Scientist: The target is Fumarase D from Budviciaceae: MASAKEAIQQIIGEMVVKLCDKNLPIDRQSIIEKLLRVISKEAEGSERSRIATMALESLNRAEAKV

The starting antibody Fv, numbered sequentially along each chain, is: VH: QVQLVQSGAEVKKPGASVKVSCKASGYSFTDYVLGWFRQAPGQGLEWIGDIALFLGQTNYNEIFKGKATMTADTSTNTAYMELSSLRSEDTAVYYCSRLPAPRGFAYWGQGTLVTVSS VL: DIQMTQRPDSLSASVGDRVTMSCKSSQSIYYGPLYNNLLTWYQQKPGQPPKLLIYWTDKRASGVPDRFSGSGSGTDFTFTISSLQPEDIATYYCQNRHGNVFTFGQGTKVEIK

Structure prediction before any mutation:
């Protein structure tokens, strides 16, 4: 099973690819919106929801350094 | 079922320190953020800080930096929050809560009353 | 830092009344047009931890009765109890998250006449 960091990197990469496929801007906000969409569609506690939530937290905590 | 069980009430004198525990069960302890909050008598809720074990990070409200210290023991699934140099205005109920990001906080500990009196 | 201001500080109403309270943020909430208002409403009864009622401005948490609703956008948010019940006596808090900073409103206390 992938480490937490690897899982976070993978789902963020998925969001970037989805943005590219849609010709949408790629930035922190657009990635967060894609992660929130994943969370809203998944059952609470599912593996994918958990990974998306961890990725979201990673992005939020990086913003705190601005 | 997700459960957060906190340690019992504490009475302390000014200048002492207190360590509140929060034992988690029913979920993958290291995969979620655990937050700490307080509520003084008759007052609203105040965020103290949180710990994200999956990132090895802690984050503190600026007003609690140097005052609060948050740690965790993954072998017992228990989080700790220690307050130093207690003053009477630190009298409050202290809560831990699991932080699912956009769905809000659905899971809270029962609260730990800390009373600081001379 | 974002400040959250609730109005009124307290209110008193009869069973069956429609109750409305507001929450205003000092800045627009951050998370884009689809989910830009990650505003949360909690109910808290004396001696109990907060209970989540509404997340993302207008979504009811599982098991929350239909009489509770939220609305709003940008900086102005509203929480409504369509028909006040005796068990709804509590203090209600709005809560915002910006980055990894959490900010609560000061609360609106609801009492029965």
């Amino acid at each position: 099973m992938a480490s937490a960091k690897e899982a976070i990197q993978q789902i963020i990469g998925e969001m970037v690819v989805k943005l590219c496929d849609k010709n949408l801007p790629i930035d922190r906000q657009s990635i967060i919106e894609k992660l929130l969409r994943v969370i809203s569609k998944e059952a609470e506690g599912s593996e994918r929801s958990r990974i998306a939530t961890m990725a979201l937290e990673s992005l939020n905590r990086a913003e705190a350094k601005v | 079922q997700v459960q957060l069980v906190q340690s019992g009430a504490e009475v302390k004198k000014p200048g002492a320190s207190v360590k509140v525990s929060c034992k988690a069960s029913g979920y993958s302890f290291t995969d979620y953020v655990l937050g700490w909050f307080r509520q003084a008598p008759g007052q609203g809720l105040e965020w103290i800080g949180d710990i994200a074990l999956f990132l090895g990070q802690t984050n503190y409200n600026e007003i609690f930096k140097g005052k609060a210290t948050m740690t965790a023991d993954t072998s017992t699934n228990t989080a700790y929050m220690e307050l130093s140099s207690l003053r009477s205005e630190d009298t409050a109920v202290y809560y831990c809560s699991r932080l699912p990001a956009p769905r809000g906080f659905a899971y809270w500990g029962q609260g730990t009353l800390v009373t600081v009196s001379s | 830092d974002i400040q959250m201001t609730q109005r009124p500080d307290s209110l008193s109403a009869s069973v069956g009344d429609r109750v409305t309270m507001s929450c205003k943020s000092s800045q627009s909430i951050y998370y884009g047009p689809l989910y830009n208002n990650l505003l949360t409403w909690y109910q808290q009864k004396p001696g109990q931890p907060p209970k989540l009622l509404i997340y993302w401005t207008d979504k009811r948490a599982s098991g929350v009765p239909d009489r509770f609703s939220g609305s709003g956008s940008g900086t102005d948010f509203t929480f409504t109890i369509s028909s006040l019940q005796p068990e709804d006596i509590a203090t209600y808090y709005c809560q915002n998250r910006h980055g990894n900073v959490f900010t609560f409103g000061q609360g609106t206390k609801v009492e029965i006449k």

Colleague: All structures and binding effects here are computed, not measured.

Scientist: The first mutant has heavy-chain methionine in place of Phe54, plus light-chain leucine in place of Pro33, valine in place of Leu38 and lysine in place of Arg97. The originals respectively meet target Met54 and Glu57, graze Glu33, touch Leu36 and salt-bridge Glu57. Is binding strength sacrificed?

Colleague: Yes, predicted strength falls sharply. No reliable pose emerges, so contacts cannot explain why.

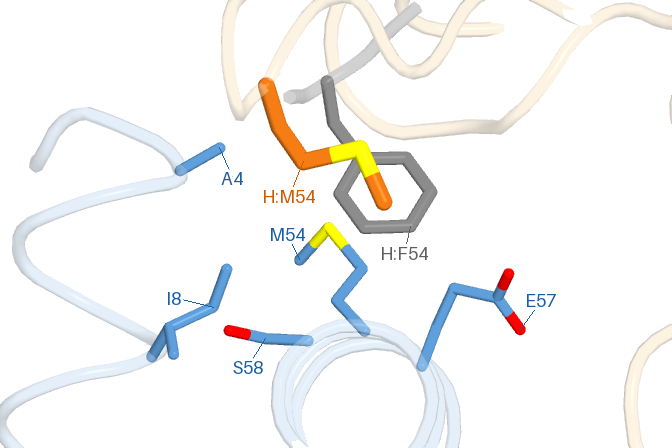
Heavy-chain methionine (orange) in place of Phe54 (gray), with target Met54 and Glu57 (blue). Each close-up shows one of several predicted models, with close polar atoms joined by dashes; some don't hold up in repeat predictions, and the text doesn't count them.

Scientist: Heavy-chain Arg103 hydrogen-bonds to target Glu42's backbone, while light-chain Tyr31, Pro33 and Tyr35 line the target helix around Leu36. Is a mutant with histidine, isoleucine, valine and leucine in their respective places stronger?

Colleague: No, it is predicted to be equivalent. Hydrogen bonds disappear, but light-chain Leu35 reaches target Asn60, perhaps compensating. The starting sequence remains the working design.

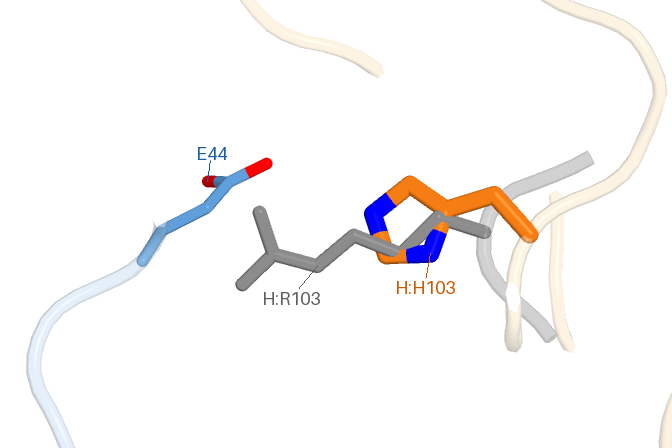
Heavy-chain histidine in place of Arg103, with target Glu44.

Scientist: What happens with heavy-chain glutamate in place of Asp31, aspartate in place of Gly56 and serine in place of Pro100, plus light-chain serine in place of Pro33? Asp31 salt-bridges target Arg50, the glycine has no steady contact, and the prolines graze target Thr53 and Glu33.

Colleague: Predicted binding improves, making this the working design. Heavy-chain Glu31 keeps the bridge, and the other new residues make no steady contact. Heavy-chain Arg103 trades its backbone bond for a bridge to target Glu44, so the benefit may be indirect.

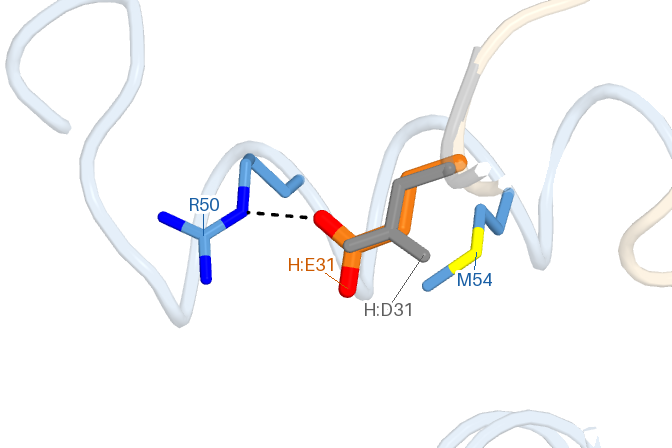
Heavy-chain glutamate in place of Asp31, with target Arg50 and Met54.

Scientist: Take heavy-chain arginine in place of Ser28, methionine in place of Phe54 and aspartate in place of Asn59, plus light-chain serine in place of Gly32. The originals respectively graze target Arg50, cover Met54, graze Arg61 and hydrogen-bond to Gln29. How would you classify the effect?

Colleague: Neutral for predicted affinity. Methionine keeps phenylalanine's contacts. Aspartate bridges to target Arg61, but the new arginine crowds target Arg50, so attraction and repulsion may cancel.

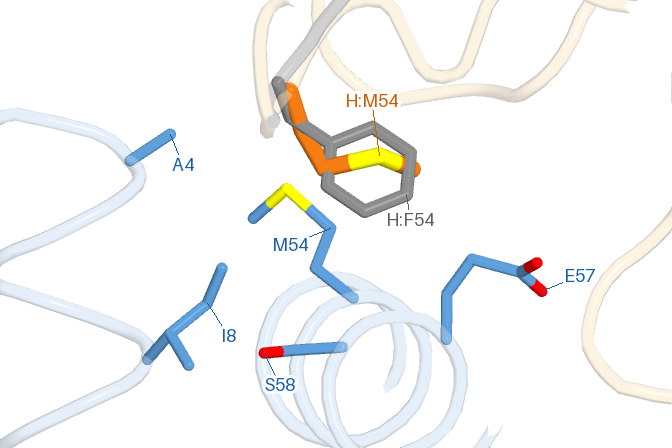
Heavy-chain methionine in place of Phe54, with target Met54 and Glu57.

Scientist: Heavy-chain Ala101, in CDR-H3, brushes target Thr53. Does glycine in its place sacrifice strength?

Colleague: No, computed strength improves, and glycine is carried forward. It still only brushes Thr53, but heavy-chain Pro102 now reaches target Leu56, while heavy-chain Arg103 loses its bridge. Removing the methyl group may let the loop settle against the hydrophobic surface.

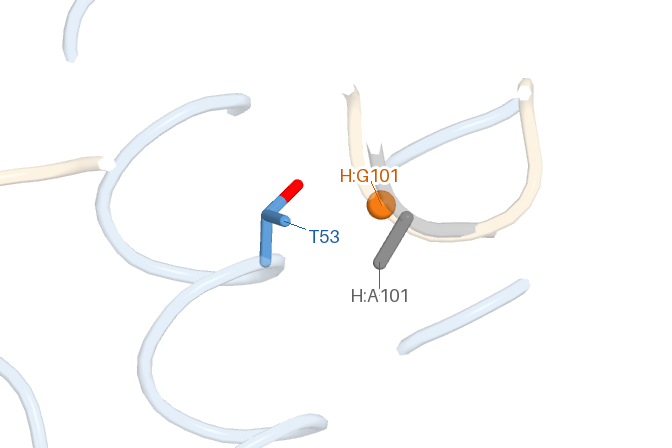
Heavy-chain glycine in place of Ala101, with target Thr53.

Scientist: Consider heavy-chain valines in place of Ala52 and Pro102, plus light-chain phenylalanine in place of Tyr35 and tyrosine in place of Arg97. On the target, alanine grazes Arg61, proline covers Leu36, Ile39 and Leu56, the old tyrosine hydrogen-bonds to Asn60, and arginine bridges Glu57. Is this stronger?

Colleague: No, it is modelled as weaker. Light-chain Tyr97 gains hydrogen bonds but forfeits the salt bridge, phenylalanine loses contact, and heavy-chain Val102 misses target Ile39. Any of these losses could matter.

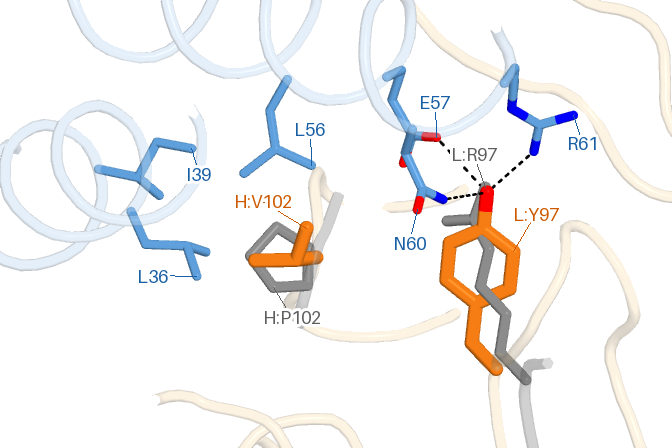
Heavy-chain valine in place of Pro102 and light-chain tyrosine in place of Arg97, with target Leu36, Ile39 and Glu57.

Scientist: Light-chain Leu34 rests against target Gln29, Ile32, Glu33 and Leu36. What happens with aspartate in its place?

Colleague: Predicted binding stays level. Aspartate makes no steady contact, suggesting that the leucine's packing is dispensable.

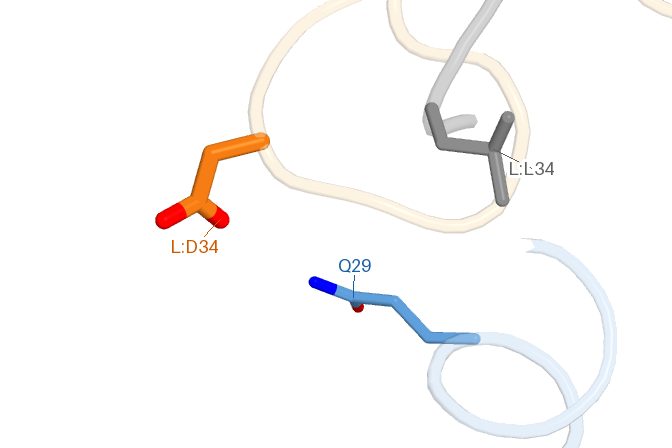
Light-chain aspartate in place of Leu34, with target Gln29.

Scientist: Classify heavy-chain lysine in place of Val33 and glutamine in place of Gly101, with light-chain isoleucine in place of Tyr35 and phenylalanine in place of Trp56. Valine touches target Glu57, glycine grazes Thr53, and both original aromatics meet Leu36.

Colleague: Strongly detrimental, by prediction. Lysine bridges to target Glu57, but the pose shifts, separating heavy-chain Asp50 from target Arg61 and heavy-chain Pro102 from target Leu56. Added bulk may be prying the interface apart.

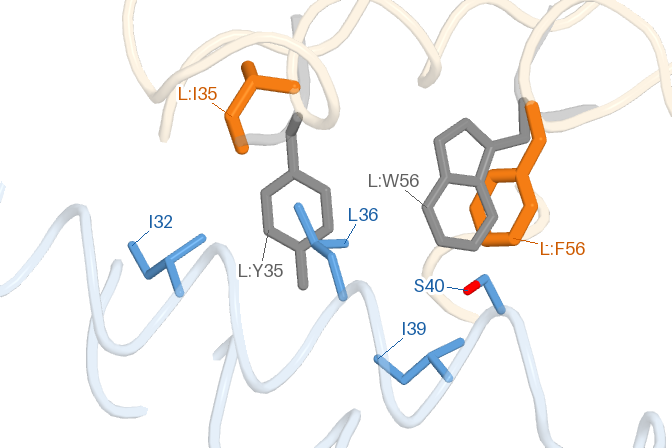
Light-chain isoleucine in place of Tyr35 and phenylalanine in place of Trp56, with target Leu36, Ile39 and Ser40.

Scientist: Heavy-chain Ala52 grazes target Arg61, heavy-chain Pro102 covers the hydrophobic patch, and heavy-chain Arg103 brushes target Ile39 and Glu44. Do isoleucine, arginine and tyrosine in their respective places, plus light-chain histidine in place of the now disengaged Tyr31, sacrifice strength?

Colleague: Yes, predicted strength drops. Isoleucine meets target Arg61, and heavy-chain Arg102 hydrogen-bonds to the backbone of target Ile39, Ser40 and Glu42. Those polar bonds may not repay the loss of proline's nonpolar packing.

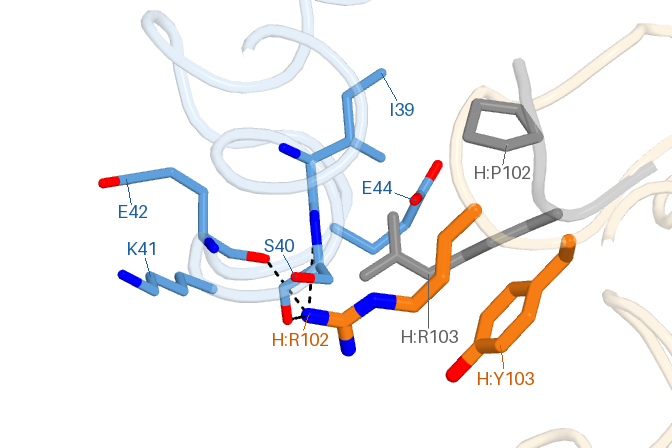
Heavy-chain arginine in place of Pro102 and tyrosine in place of Arg103, with target Ile39, Ser40, Glu42 and Glu44.

Scientist: Heavy-chain Asn59 only skims target Arg61. Does aspartate in its place, alone, make a stronger binder?

Colleague: No, an equivalent one in the predictions. A salt bridge to Arg61 forms, but the cost of stripping water from the charges may offset it.

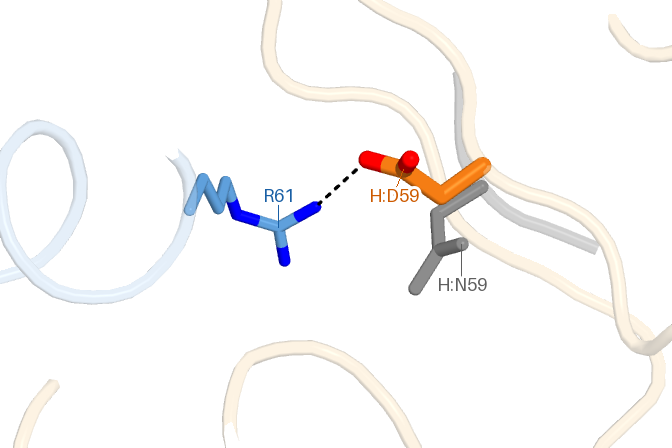
Heavy-chain aspartate in place of Asn59, with target Arg61.

Scientist: What happens with heavy-chain proline in place of Val33, plus light-chain glutamate in place of Tyr31, arginine in place of Leu34 and lysine in place of Arg97? Val33 and Arg97 engage target Glu57, leucine lies along the Leu36 helix, and tyrosine is free.

Colleague: Binding is expected to deteriorate. Proline still touches target Glu57 and lysine keeps the bridge, while light-chain Arg34 loses contact. That loss is tolerated with aspartate, so proline's rigidity or lysine's different geometry seems likelier to matter.

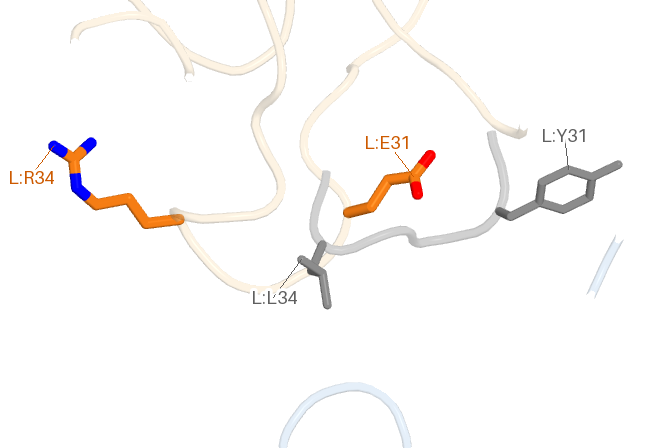
Light-chain arginine in place of Leu34 and glutamate in place of Tyr31, with no target residue near enough to draw.

Scientist: Classify heavy-chain valine in place of Leu55 and glycine in place of Arg103, with light-chain valine in place of Tyr35 and lysine in place of Arg97. The originals respectively touch target Ser58 and Arg61, graze Ile39 and Glu44, meet Leu36 and Asn60, and bridge Glu57.

Colleague: Strongly detrimental to computed affinity. The bridge survives, but the valines miss target Arg61 and Asn60, glycine makes no contact, and heavy-chain Pro102 leaves target Leu36. Shortening several side chains together probably thins the packing.

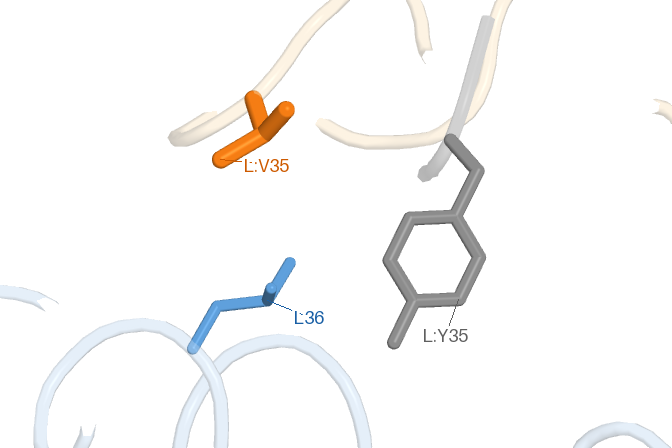
Light-chain valine in place of Tyr35, with target Leu36.

Scientist: Now take heavy-chain alanine in place of Thr58, asparagine in place of Ser100 and leucine in place of Tyr107, plus light-chain lysine in place of His98. Only serine and tyrosine reach the target, grazing Glu44. Is strength sacrificed?

Colleague: No, predicted strength improves, and all four join the working design. Of these, only asparagine even brushes the target. Heavy-chain Arg103, however, gains hydrogen bonds to the backbone of target Ile39 and Glu42, suggesting a better-seated loop, though no single mutation can take credit.

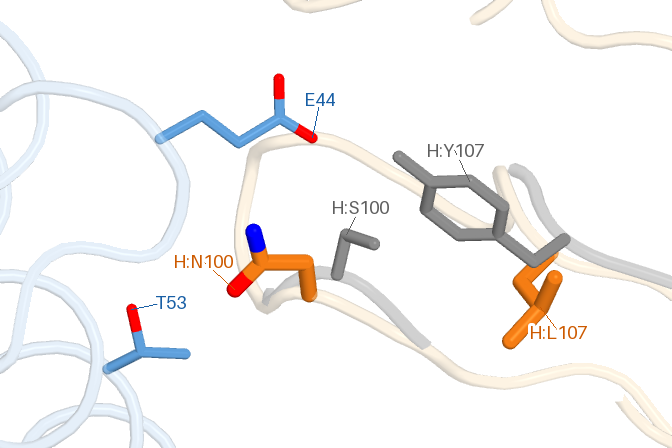
Heavy-chain asparagine in place of Ser100 and leucine in place of Tyr107, with target Glu44 and Thr53.

Scientist: Light-chain Leu34 now just skims target Glu33 and Arg37. Is the mutant with aspartate in its place stronger here?

Colleague: No, it is computed to be equivalent. Aspartate again finds no partner, consistent with a peripheral position.

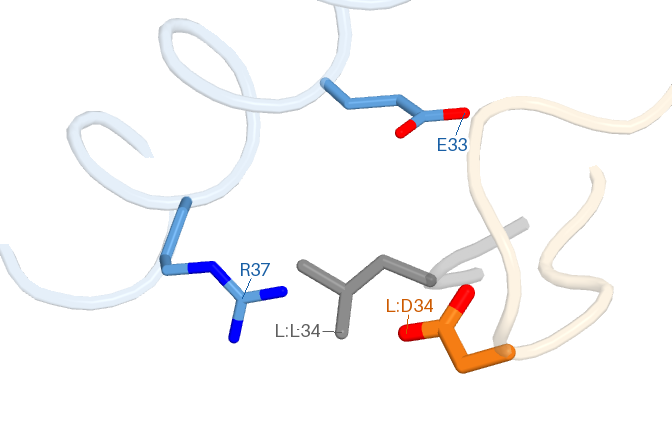
Light-chain aspartate in place of Leu34, with target Glu33 and Arg37.

Scientist: What happens with light-chain glutamate in place of Ser33, which hydrogen-bonds to target Glu33?

Colleague: Modelled binding holds steady. A salt bridge to target Arg37 replaces the hydrogen bonds, apparently an even trade.

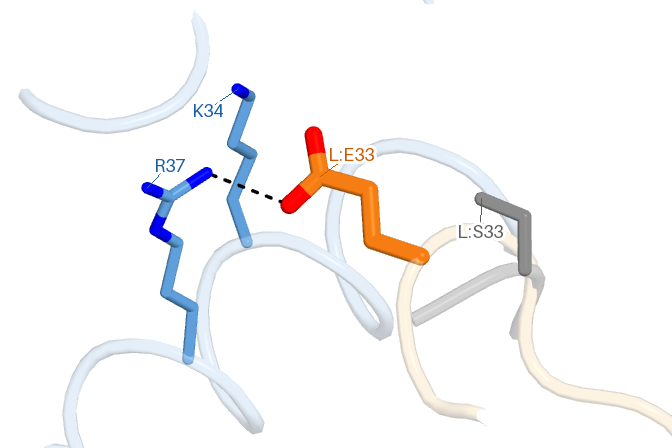
Light-chain glutamate in place of Ser33, with target Lys34 and Arg37.

Scientist: Classify heavy-chain aspartate in place of Glu31 and valine in place of Asn100, with light-chain phenylalanine in place of Tyr35 and tryptophan in place of Phe102. Glutamate bridges target Arg50, asparagine grazes Glu44 and Thr53, and neither light-chain residue now holds a contact.

Colleague: Strongly detrimental, as modelled. Aspartate keeps the bridge, valine meets target Glu44, and light-chain Phe35 gains packing around target Leu36. Heavy-chain Arg103 loses its bond to target Glu42, and packing around target Arg61 loosens, which may only partly explain so large a drop.

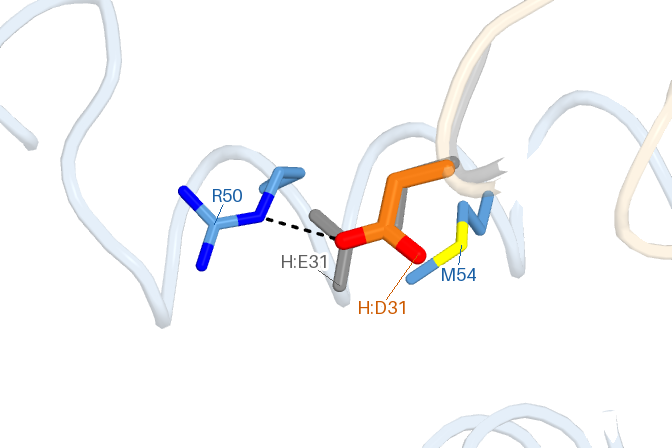
Heavy-chain aspartate in place of Glu31, with target Arg50 and Met54.

Scientist: Consider heavy-chain glutamine in place of Asn100 and serine in place of Gly101, both originals grazing target Thr53. Add light-chain glutamine in place of Arg97, which bridges target Glu57, and isoleucine in place of light-chain Asn100, which hydrogen-bonds to target Asn60's backbone. Is strength sacrificed?

Colleague: Yes, predicted binding weakens. The new heavy-chain residues hydrogen-bond to target Glu44 and Glu57. Losing the salt bridge, the Asn60 bond and heavy-chain Arg103's backbone bonds probably outweighs that.

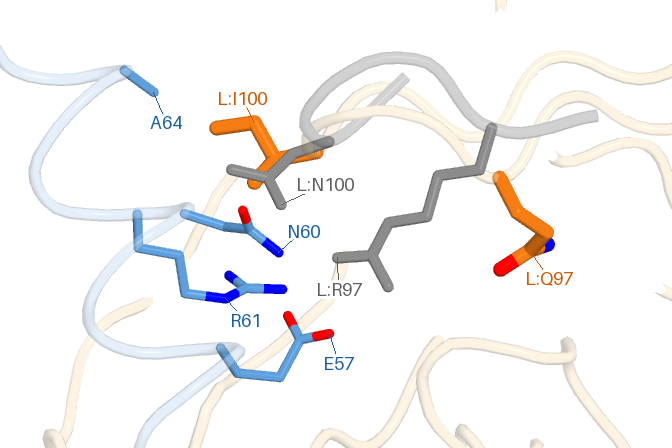
Light-chain isoleucine in place of Asn100 and glutamine in place of Arg97, with target Glu57, Asn60, Arg61 and Ala64.

Scientist: Which design comes out best?

Colleague: The one carrying heavy-chain Glu31, Asp56, Ala58, Asn100, Gly101 and Leu107, with light-chain Ser33 and Lys98. It is predicted to bind far better than the start, with moderate confidence in its interface: VH: QVQLVQSGAEVKKPGASVKVSCKASGYSFTEYVLGWFRQAPGQGLEWIGDIALFLDQANYNEIFKGKATMTADTSTNTAYMELSSLRSEDTAVYYCSRLNGPRGFALWGQGTLVTVSS VL: DIQMTQRPDSLSASVGDRVTMSCKSSQSIYYGSLYNNLLTWYQQKPGQPPKLLIYWTDKRASGVPDRFSGSGSGTDFTFTISSLQPEDIATYYCQNRKGNVFTFGQGTKVEIK

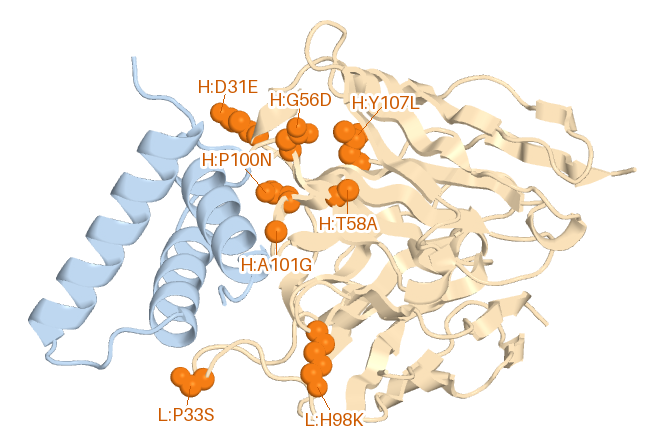
The final complex, with the target pale blue, the binder pale orange and changed side chains as orange spheres.

Scientist: What does this target want from a binder?

Colleague: The predictions favor complementary charges: acidic heavy-chain residues 31 and 50 for target Arg50 and Arg61, and light-chain Arg97 for target Glu57. They favor nonpolar packing from heavy-chain Val33, Phe54 and Leu55 along that helix, and from heavy-chain Pro102 and light-chain Trp56 around target Leu36. In the heavy-chain CDR-H3, they prefer tiny Gly101, with Arg103 able to reach the target backbone.

They argue against enlarging that glycine or shortening several packing residues together. Every mutant replacing heavy-chain Val33, Ala52 or Pro102, or light-chain Arg97, even with lysine, fares worse, though always alongside other mutations. Extra salt bridges from heavy-chain position 59 or light-chain position 33 bring no predicted gain.